Minibinder side chains at the surface of a Sphingomonas DUF3060 protein

The target is a DUF3060 domain-containing protein from Sphingomonas. Its site is a patch of strands and adjoining loops rich in glycine, alanine and serine, with a few charged side chains among them.

Target sequence: MTVVQATLILSALALPASLSAQARYEGAGATQELDCDGGTATIQGAGNTIRVTGRCSALVIEGASNRVQADLAPRGSIRISGASNTVTYRTADGSKARINVAGAGNRVSVAK

Starting design, an 85-residue minibinder: SNKKQLEAAKSAFRELKVILDKIKAAPPDKFSKDQLKRQLNTAKDLLGEVYKLMKKGVDDPDFDEYISVLKIAIKDLKRKIDAKN

The predicted pose of the binder on its target:
């Protein structure tokens, strides 16, 4: 009579999370740098000062009194919803961003 | 649209309230004059947006709260800013 014990080796399948294209910050009163690595940068909160790098295809801002300086991909998009958010941006090729703004006192301008 | 502008105003109020509460609880030198001025300007802009929506006929049950909180915040922020001169 032969007893065979099978040793089960559990292999943890670590699915790679594709996080290189997404950068997100949520908070209040902070100074932060985000690298979107070509993807979307999302900022939610109030009174934040954020520098965004990585030639982002999209920049999303929700909240109040956020001050953002951003490097965008050619013809990248900017969406702002809230109050008194300020964005200065440049695109890698000098093209204009596609801009969509809702709320009050929000400003978008091109950096030199 | 009025609906999109209303939702933007509500979202801005929620986020502004967070930093206003932090400012109220903080020691006097935690927030700089520039940080306080940024919140003062934001509170003024948001108050104006609430009145603008009301003039357009938008009626929301939270408006009385927004106006009360923003007026108090504007008064308190001005006082804190003046104290740093």
């Amino acid at each position: 009579m032969t007893v065979v014990q099978a040793t089960l080796i559990l292999s943890a399948l670590a699915l790679p999370a594709s996080l290189s294209a997404q950068a997100r910050y949520e908070g209040a009163g902070a100074t932060q740098e985000l690298d979107c690595d070509g993807g979307t940068a999302t900022i939610q909160g109030a009174g934040n000062t954020i520098r965004v790098t990585g030639r982002c295809s999209a920049l999303v801002i929700e909240g109040a009194s956020n001050r953002v300086q951003a490097d965008l991909a050619p013809r990248g998009s900017i969406r702002i919803s809230g109050a008194s958010n300020t964005v200065t941006y440049r695109t890698a090729d000098g093209s204009k961003a596609r801009i969509n703004v809702a709320g009050a006192g929000n400003r978008v301008s091109v950096a030199k | 649209s009025n609906k999109k502008q209303l939702e933007a105003a509500k979202s801005a109020f929620r986020e502004l309230k967070v930093i206003l509460d932090k400012i109220k609880a903080a020691p006097p030198d935690k927030f700089s004059k520039d940080q306080l001025k940024r919140q003062l300007n934001t509170a003024k802009d948001l108050l104006g947006e609430v009145y603008k929506l009301m003039k357009k006929g938008v009626d929301d049950p939270d408006f009385d709260e927004y106006i009360s909180v923003l007026k108090i915040a504007i008064k308190d922020l001005k006082r804190k800013i003046d104290a740093k001169n």

At the start, binder helix 1 lies across target Ala28, Gly45, Ala46, Gly63, Gly82, Ala83 and Ala102, while helix 2 meets the region around target Ser65, Arg67, Ser84 and Ala104. The structures, and each change's effect on binding, are computed rather than measured. Every design is made from the running best, initially the starting design, and compared with it.

1. With Ala8→Asn, the binder is predicted to be looser than the running best. Binder Ala8, in helix 1, rests its methyl group against target Ala102. The variant has no reliable modelled pose, so the explanation is an inference: a larger, polar amide probably fits poorly into this small contact. Ala8 stays.

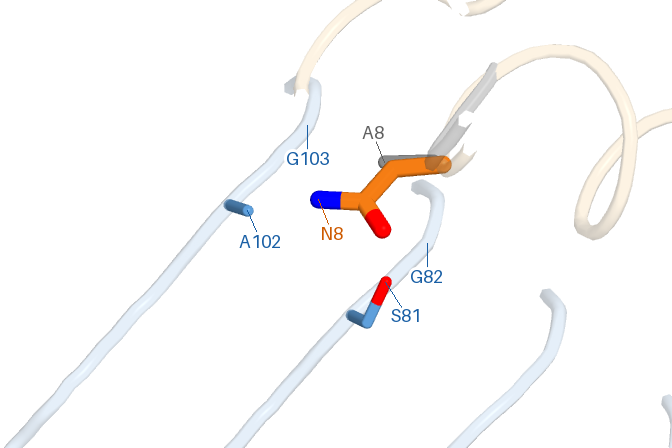
Ala8→Asn laid onto the earlier pose near target Ser81, Gly82, Ala102 and Gly103, with the old side chain gray, the new one orange and target residues blue. These views use one predicted model apiece and draw its polar contacts as dashes; only those that persist from model to model count as bonds in the text.

2. Predicted binding by the Ala12→Trp variant trails that of the running best. Binder Ala12, one turn further along helix 1, sits against the target loop at Gly82 and Ala83. With tryptophan there, the binder cannot be placed with confidence. The helix presumably runs too close to the loop to admit an indole ring, and alanine is kept.

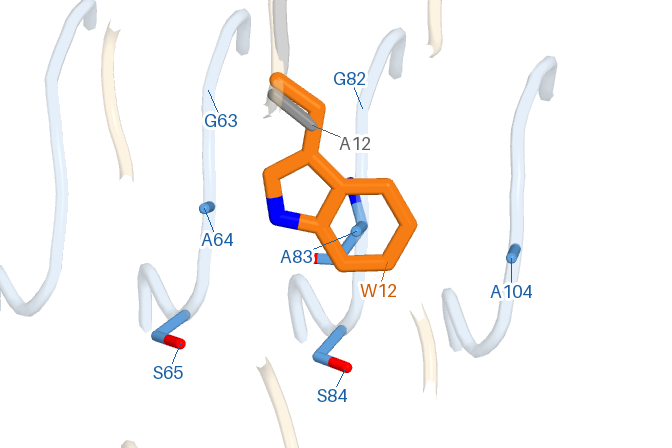
Ala12→Trp laid onto the earlier pose, with target residues including Gly63, Ala64, Gly82 and Ala83.

3. Grafting Thr42→Gln onto the running best is expected to loosen its grip on the target. From helix 2, binder Thr42 nestles among target Ala64, Ser65, Ala83 and Ser84 and hydrogen-bonds to Ser65. No dependable pose emerges for the variant. Threonine offers both a methyl and a hydroxyl close to the backbone, whereas glutamine's amide may overshoot these partners. Thr42 remains.

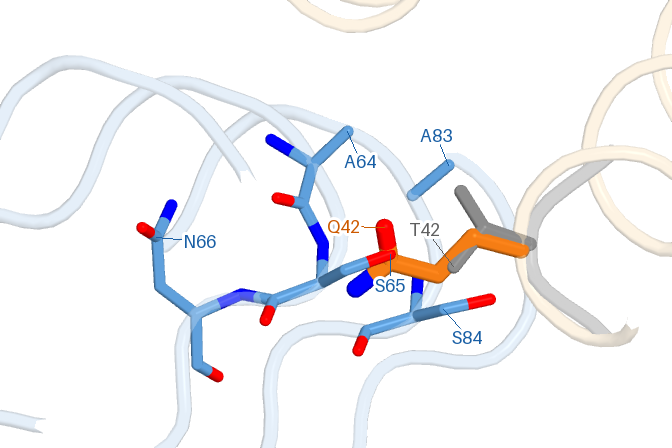
Thr42→Gln laid onto the earlier pose among target Ala64, Ser65, Asn66, Ala83 and Ser84.

4. The modelled grip of the Ile19→Leu variant tightens greatly. This helix 1 position touches target Ala46 before and after, and binder Arg38 loses a hydrogen bond to target Thr49, so the contacts do not explain the gain. Leucine branches one carbon further from the backbone, which may suit both the helix and the local surface better. Leu19 is carried forward.

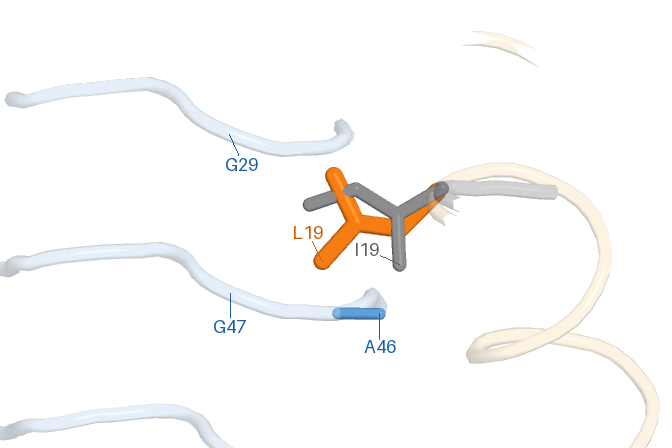
Ile19→Leu beside target Gly29, Ala46 and Gly47.

5. For Leu16→Val, the prediction is a far looser binder than the running best. Binder Leu16 reaches from helix 1 to lie against target Ala64, while the shorter valine only grazes Ala46 and Ala64. Binder Ala8 and Leu46 lose contact with target Ser81 and Ala83 respectively, and binder Lys22 loses its hydrogen bond to target Ala28, although Arg38 regains its bond to target Thr49. Leucine's reach seems to help seat both helices, and it stays.

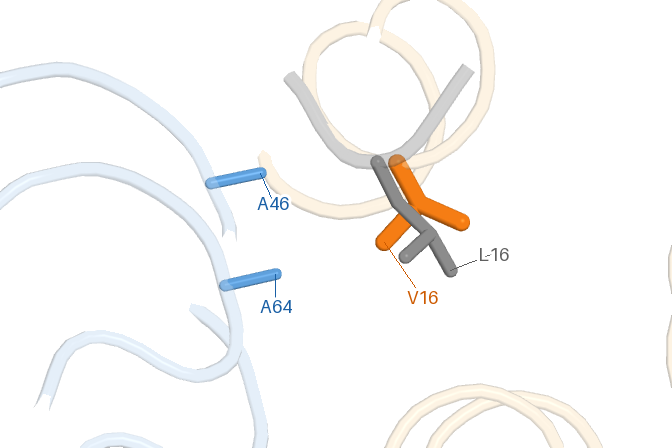
Leu16→Val with target Ala46 and Ala64.

6. Computed binding by the Arg14→Phe + Glu15→Asp variant falls behind that of the running best. Both changes are in helix 1, where position 14 makes no lasting target contact with either side chain. Asp15 still meets target Gly45 and Gly63 but lacks glutamate's hydrogen bond and packing with target Gln44, and binder Ala12 comes away from target Ala83. Those losses may matter, but the two changes cannot be separated. Neither is kept.

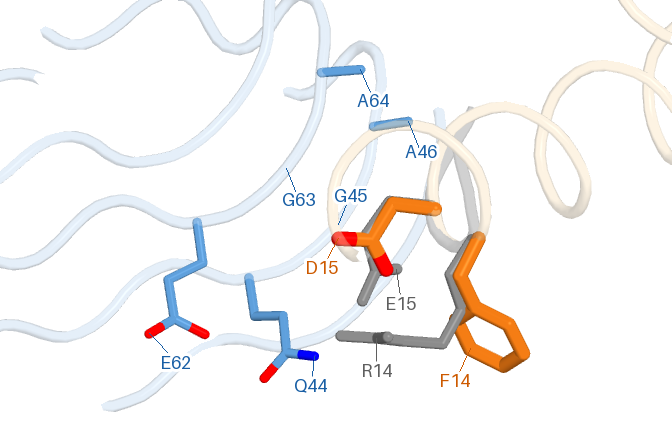
Arg14→Phe + Glu15→Asp, with target residues including Gln44, Gly45 and Gly63.

7. Adding Gln5→Ile + Lys22→Arg to the running best weakens its predicted hold. Early in helix 1, binder Gln5 leans on target Ala102 and hydrogen-bonds to the Gly103 backbone. Isoleucine's side chain cannot form that bond and keeps no consistent contact. Further along, Arg22 preserves lysine's hydrogen bond to the target Ala28 backbone but not its packing there. Either loss could be responsible, and both changes are dropped.

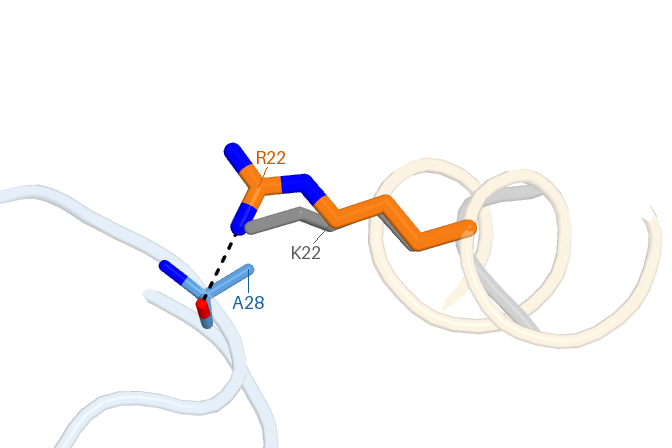
Lys22→Arg next to target Ala28.

8. The grip of the Glu15→Ile variant is predicted to loosen. Isoleucine touches target Gly45, Ala46 and Gly63 but gives up Gln44. Elsewhere, binder Ala12 loses target Ala83, Lys22 loses its bond to target Ala28, and Thr42 trades packing against target Ser65 for Ala83. These shifts suggest that a branched side chain facing two glycines nudges the binder out of position. The running best stands.

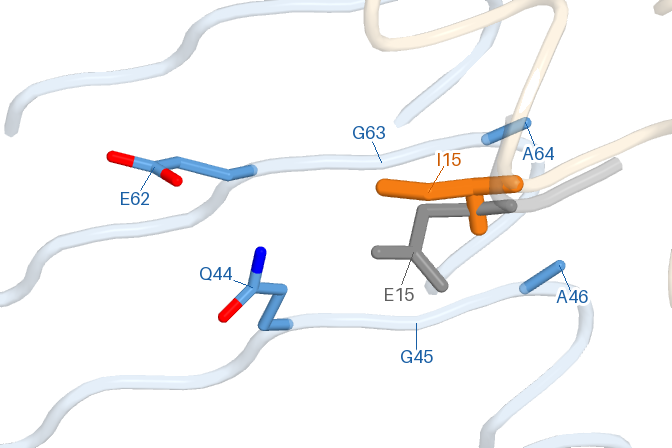
Glu15→Ile, with target residues including Gln44, Gly45, Ala46 and Gly63.

9. With Leu19→Pro, the binder is expected to be far looser than the running best. Leucine contacts target Ala46, whereas the proline variant yields no trustworthy pose. Proline lacks the backbone NH needed for a helical hydrogen bond, so it probably distorts helix 1 as well as shortening the side chain's reach. The change is discarded.

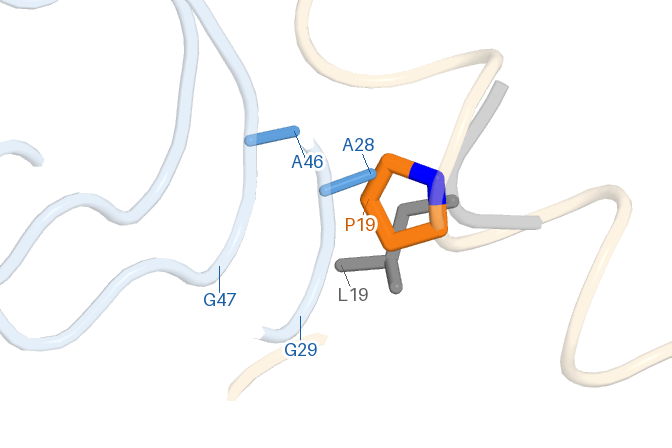
Leu19→Pro laid onto the earlier pose near target Ala28, Gly29, Ala46 and Gly47.

10. Modelled binding by the Leu19→Gly variant lags far behind that of the running best. Glycine removes the side chain that covers target Ala46, and the binder's placement is again uncertain. Lost hydrophobic contact and a more flexible helix are both plausible causes. Leu19 is retained.

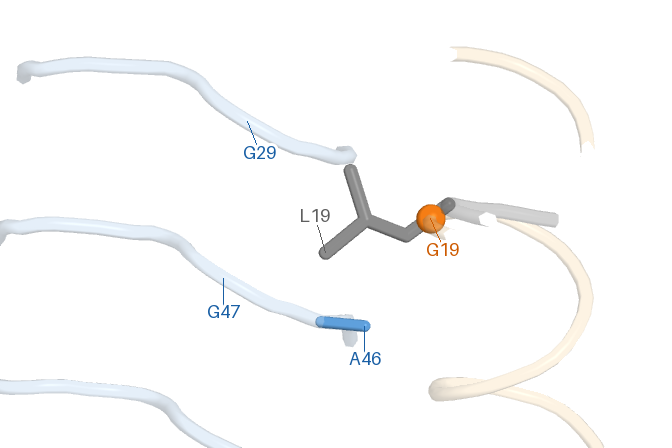
Leu19→Gly laid onto the earlier pose near target Gly29, Ala46 and Gly47.

11. Putting Ala12→Met into the running best sharply loosens its computed grip. Alanine fits against target Gly82 and Ala83, but no convincing bound arrangement appears with methionine. Since a flexible chain fares poorly here, as the rigid tryptophan does, the likely problem is simply lack of room. Ala12 stays.

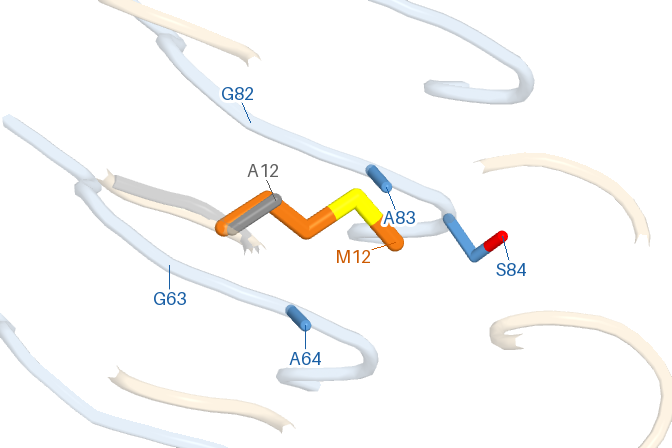
Ala12→Met laid onto the earlier pose among target Gly63, Ala64, Gly82, Ala83 and Ser84.

12. The predicted grip of the Leu46→Ile variant tightens. Binder position 46, in helix 2, presses against target Ala83 with either side chain, so the contacts offer no clear reason. Isoleucine may present the same hydrophobic volume in a shape that better matches this loop. The Ile46 design becomes the running best.

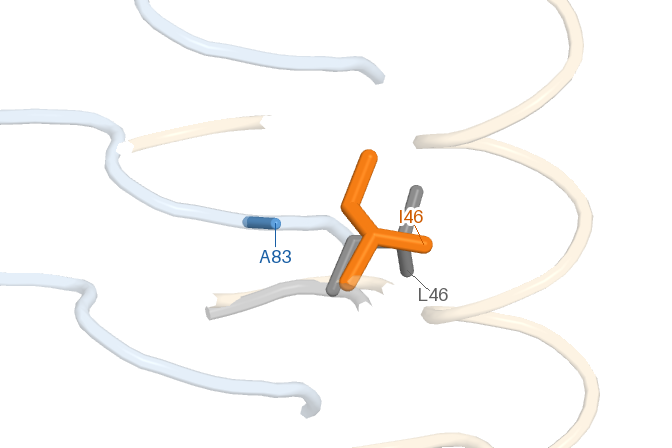
Binder Leu46→Ile beside target Ala83.

13. For Leu19→Ile, a return to the starting residue, the computed result is a far looser binder. Both isomers contact target Ala28 and Ala46, and binder Arg38 even gains a hydrogen bond to the backbone of target Asn48. The result agrees with design 4 and points to side-chain shape or helix preference, since the partners are unchanged. Leucine is kept.

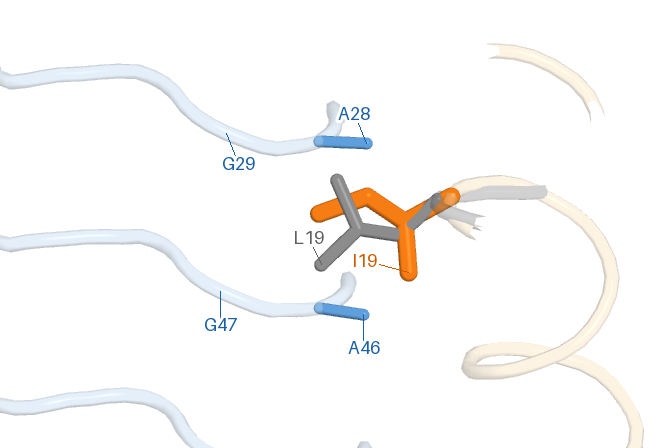
Leu19→Ile with target Ala28, Gly29, Ala46 and Gly47.

14. Binding by the Glu15→Ala variant is predicted to surpass that of the running best. Alanine gives up the hydrogen bond to target Gln44, keeps Gly45 and Gly63, and adds Ala46. Isoleucine reaches the same residues in design 8 and fares worse than glutamate, so the advantage probably comes from alanine's small size and strong helix preference. The Gln44 bond appears dispensable, and Ala15 is carried forward.

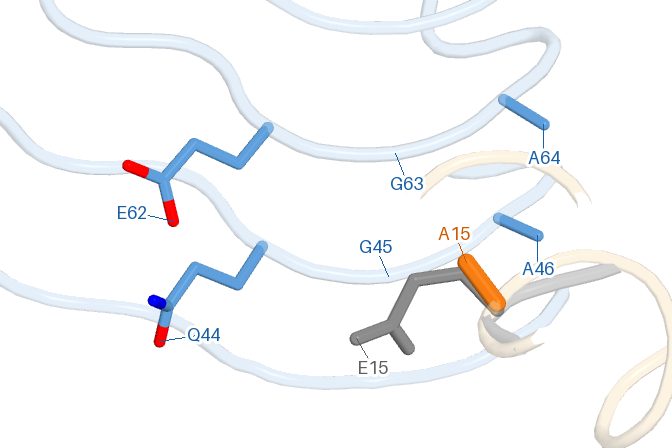
Glu15→Ala, with target residues including Gln44, Gly45, Ala46 and Gly63.

15. Grafting Leu19→Ile onto the running best, which now carries Ala15, greatly loosens its modelled grip. Leucine spans target Ala28 and Ala46, while isoleucine here reaches only Ala46. Binder Arg38 gains contact with target Gly47 and hydrogen bonds to the Asn48 and Ser65 backbones, yet these do not compensate. The preference for leucine thus holds with either neighbor at position 15, and Leu19 stays.

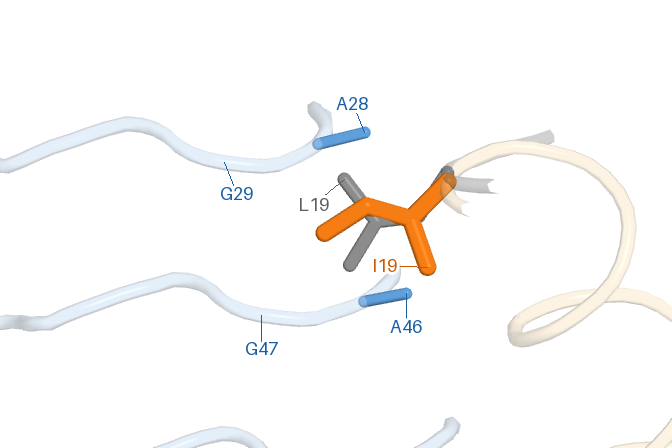
Leu19→Ile beside target Ala28, Gly29, Ala46 and Gly47.

16. The grip of the Glu7→Arg + Ser11→Ile variant is expected to tighten. In helix 1, binder Glu7 has no stable partner on the target, and Ser11 only brushes target Glu62, Gly63 and Ser81. Arg7 now forms a salt bridge with Glu62, despite lying near the like charge of target Arg79, and Ile11 settles against the same glutamate. Charge pairing and added packing may both help, but neither is tested alone. Both changes are carried forward.

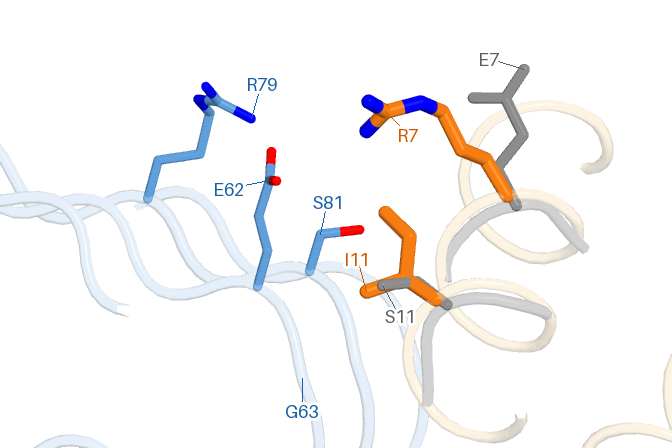
Glu7→Arg + Ser11→Ile with target Glu62, Gly63, Arg79 and Ser81.

17. With Lys22→Ser + Asn41→Asp, the binder is predicted to be looser than the running best. Binder Lys22 lies along target Ala28 and hydrogen-bonds to its backbone, and the much shorter serine does neither. In helix 2, position 41 merely skims target Ser84 either way, while binder Thr42 gains a hydrogen bond to target Ser65. Losing the lysine contact is a plausible cause, though the new negative charge may also contribute. Neither change is kept.

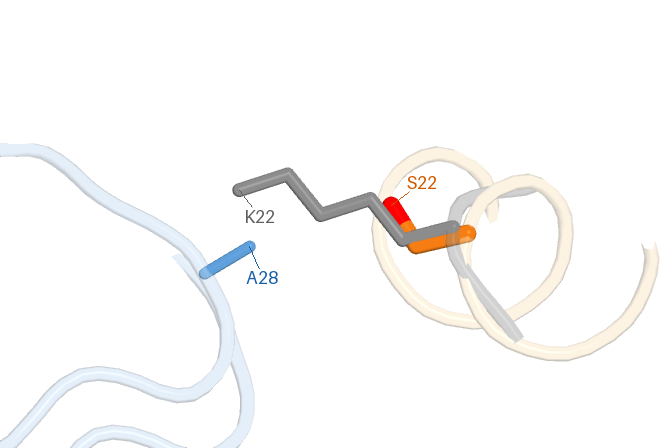
Lys22→Ser next to target Ala28.

18. Computed binding by the Glu49→Met variant resembles that of the running best. Binder Glu49, in helix 2, touches target Ala104, and methionine extends that contact to Gly103. Meanwhile binder Gln5 shifts its packing from target Ala102 to Gly103, and Ala8 loses target Ser81. The gains and losses may cancel, or this position may care little about charge. Glu49 remains.

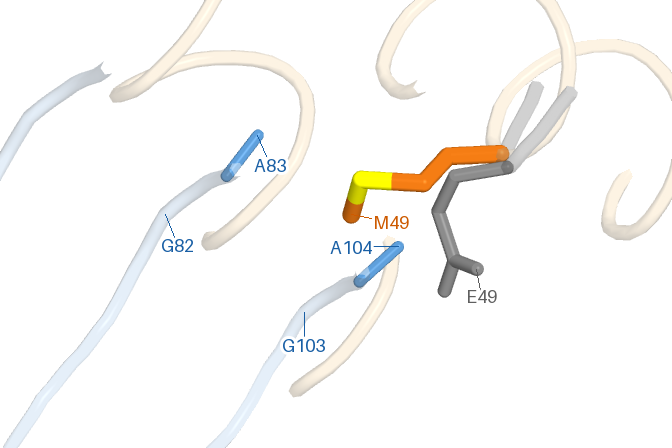
Glu49→Met with target Gly82, Ala83, Gly103 and Ala104.

The best overall is design 16, which differs from the start by Glu7→Arg + Ser11→Ile + Glu15→Ala + Ile19→Leu + Leu46→Ile. It is predicted to bind far better than the starting design, and its interface is modelled with confidence.

Final sequence: SNKKQLRAAKIAFRALKVLLDKIKAAPPDKFSKDQLKRQLNTAKDILGEVYKLMKKGVDDPDFDEYISVLKIAIKDLKRKIDAKN

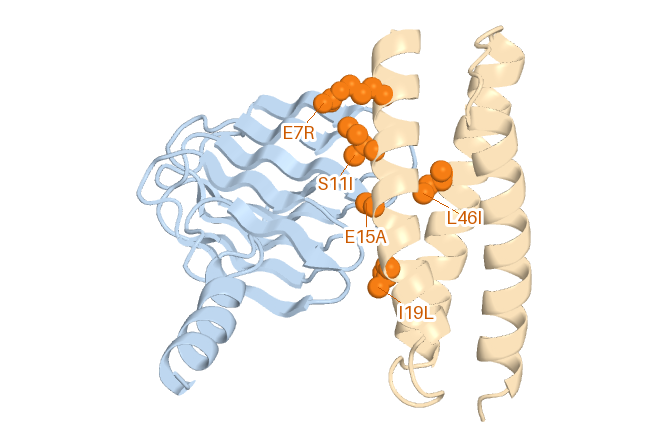
The whole final complex, with the target pale blue, the binder pale orange and side chains that differ from the start as orange spheres.

The predictions favor a binder whose first helix lies close to this target's small residues. That means alanine at binder positions 8, 12 and 15, facing target Ser81 and Ala102, Gly82 and Ala83, and Gly45 and Gly63 respectively. Around them, hydrophobic side chains need particular shapes: leucine at 16, leucine at 19 over target Ala28 and Ala46, and isoleucine at 46 against target Ala83. Leucine and isoleucine rank in opposite orders at 19 and 46, so they should not be treated as interchangeable.

The favored polar groups are those with the reach to meet their partners. Binder Gln5 and Lys22 bond to the target backbone at Gly103 and Ala28, and compact Thr42 sits against target Ser65 and Ser84. Binder Arg7 and Ile11 are favored as a pair at target Glu62, while position 49 accepts glutamate or methionine. Binder Gln39 and Asp45 also bond to target Ser65 and Ser84, and Arg38 lies against target Arg67, but no alternatives are tested at those positions.

The predictions argue against bulk at position 12, asparagine at 8, isoleucine at 15, valine at 16, glutamine at 42, and isoleucine, proline or glycine at 19. On this surface they tend to reward a close, well-shaped fit more than an extra hydrogen bond.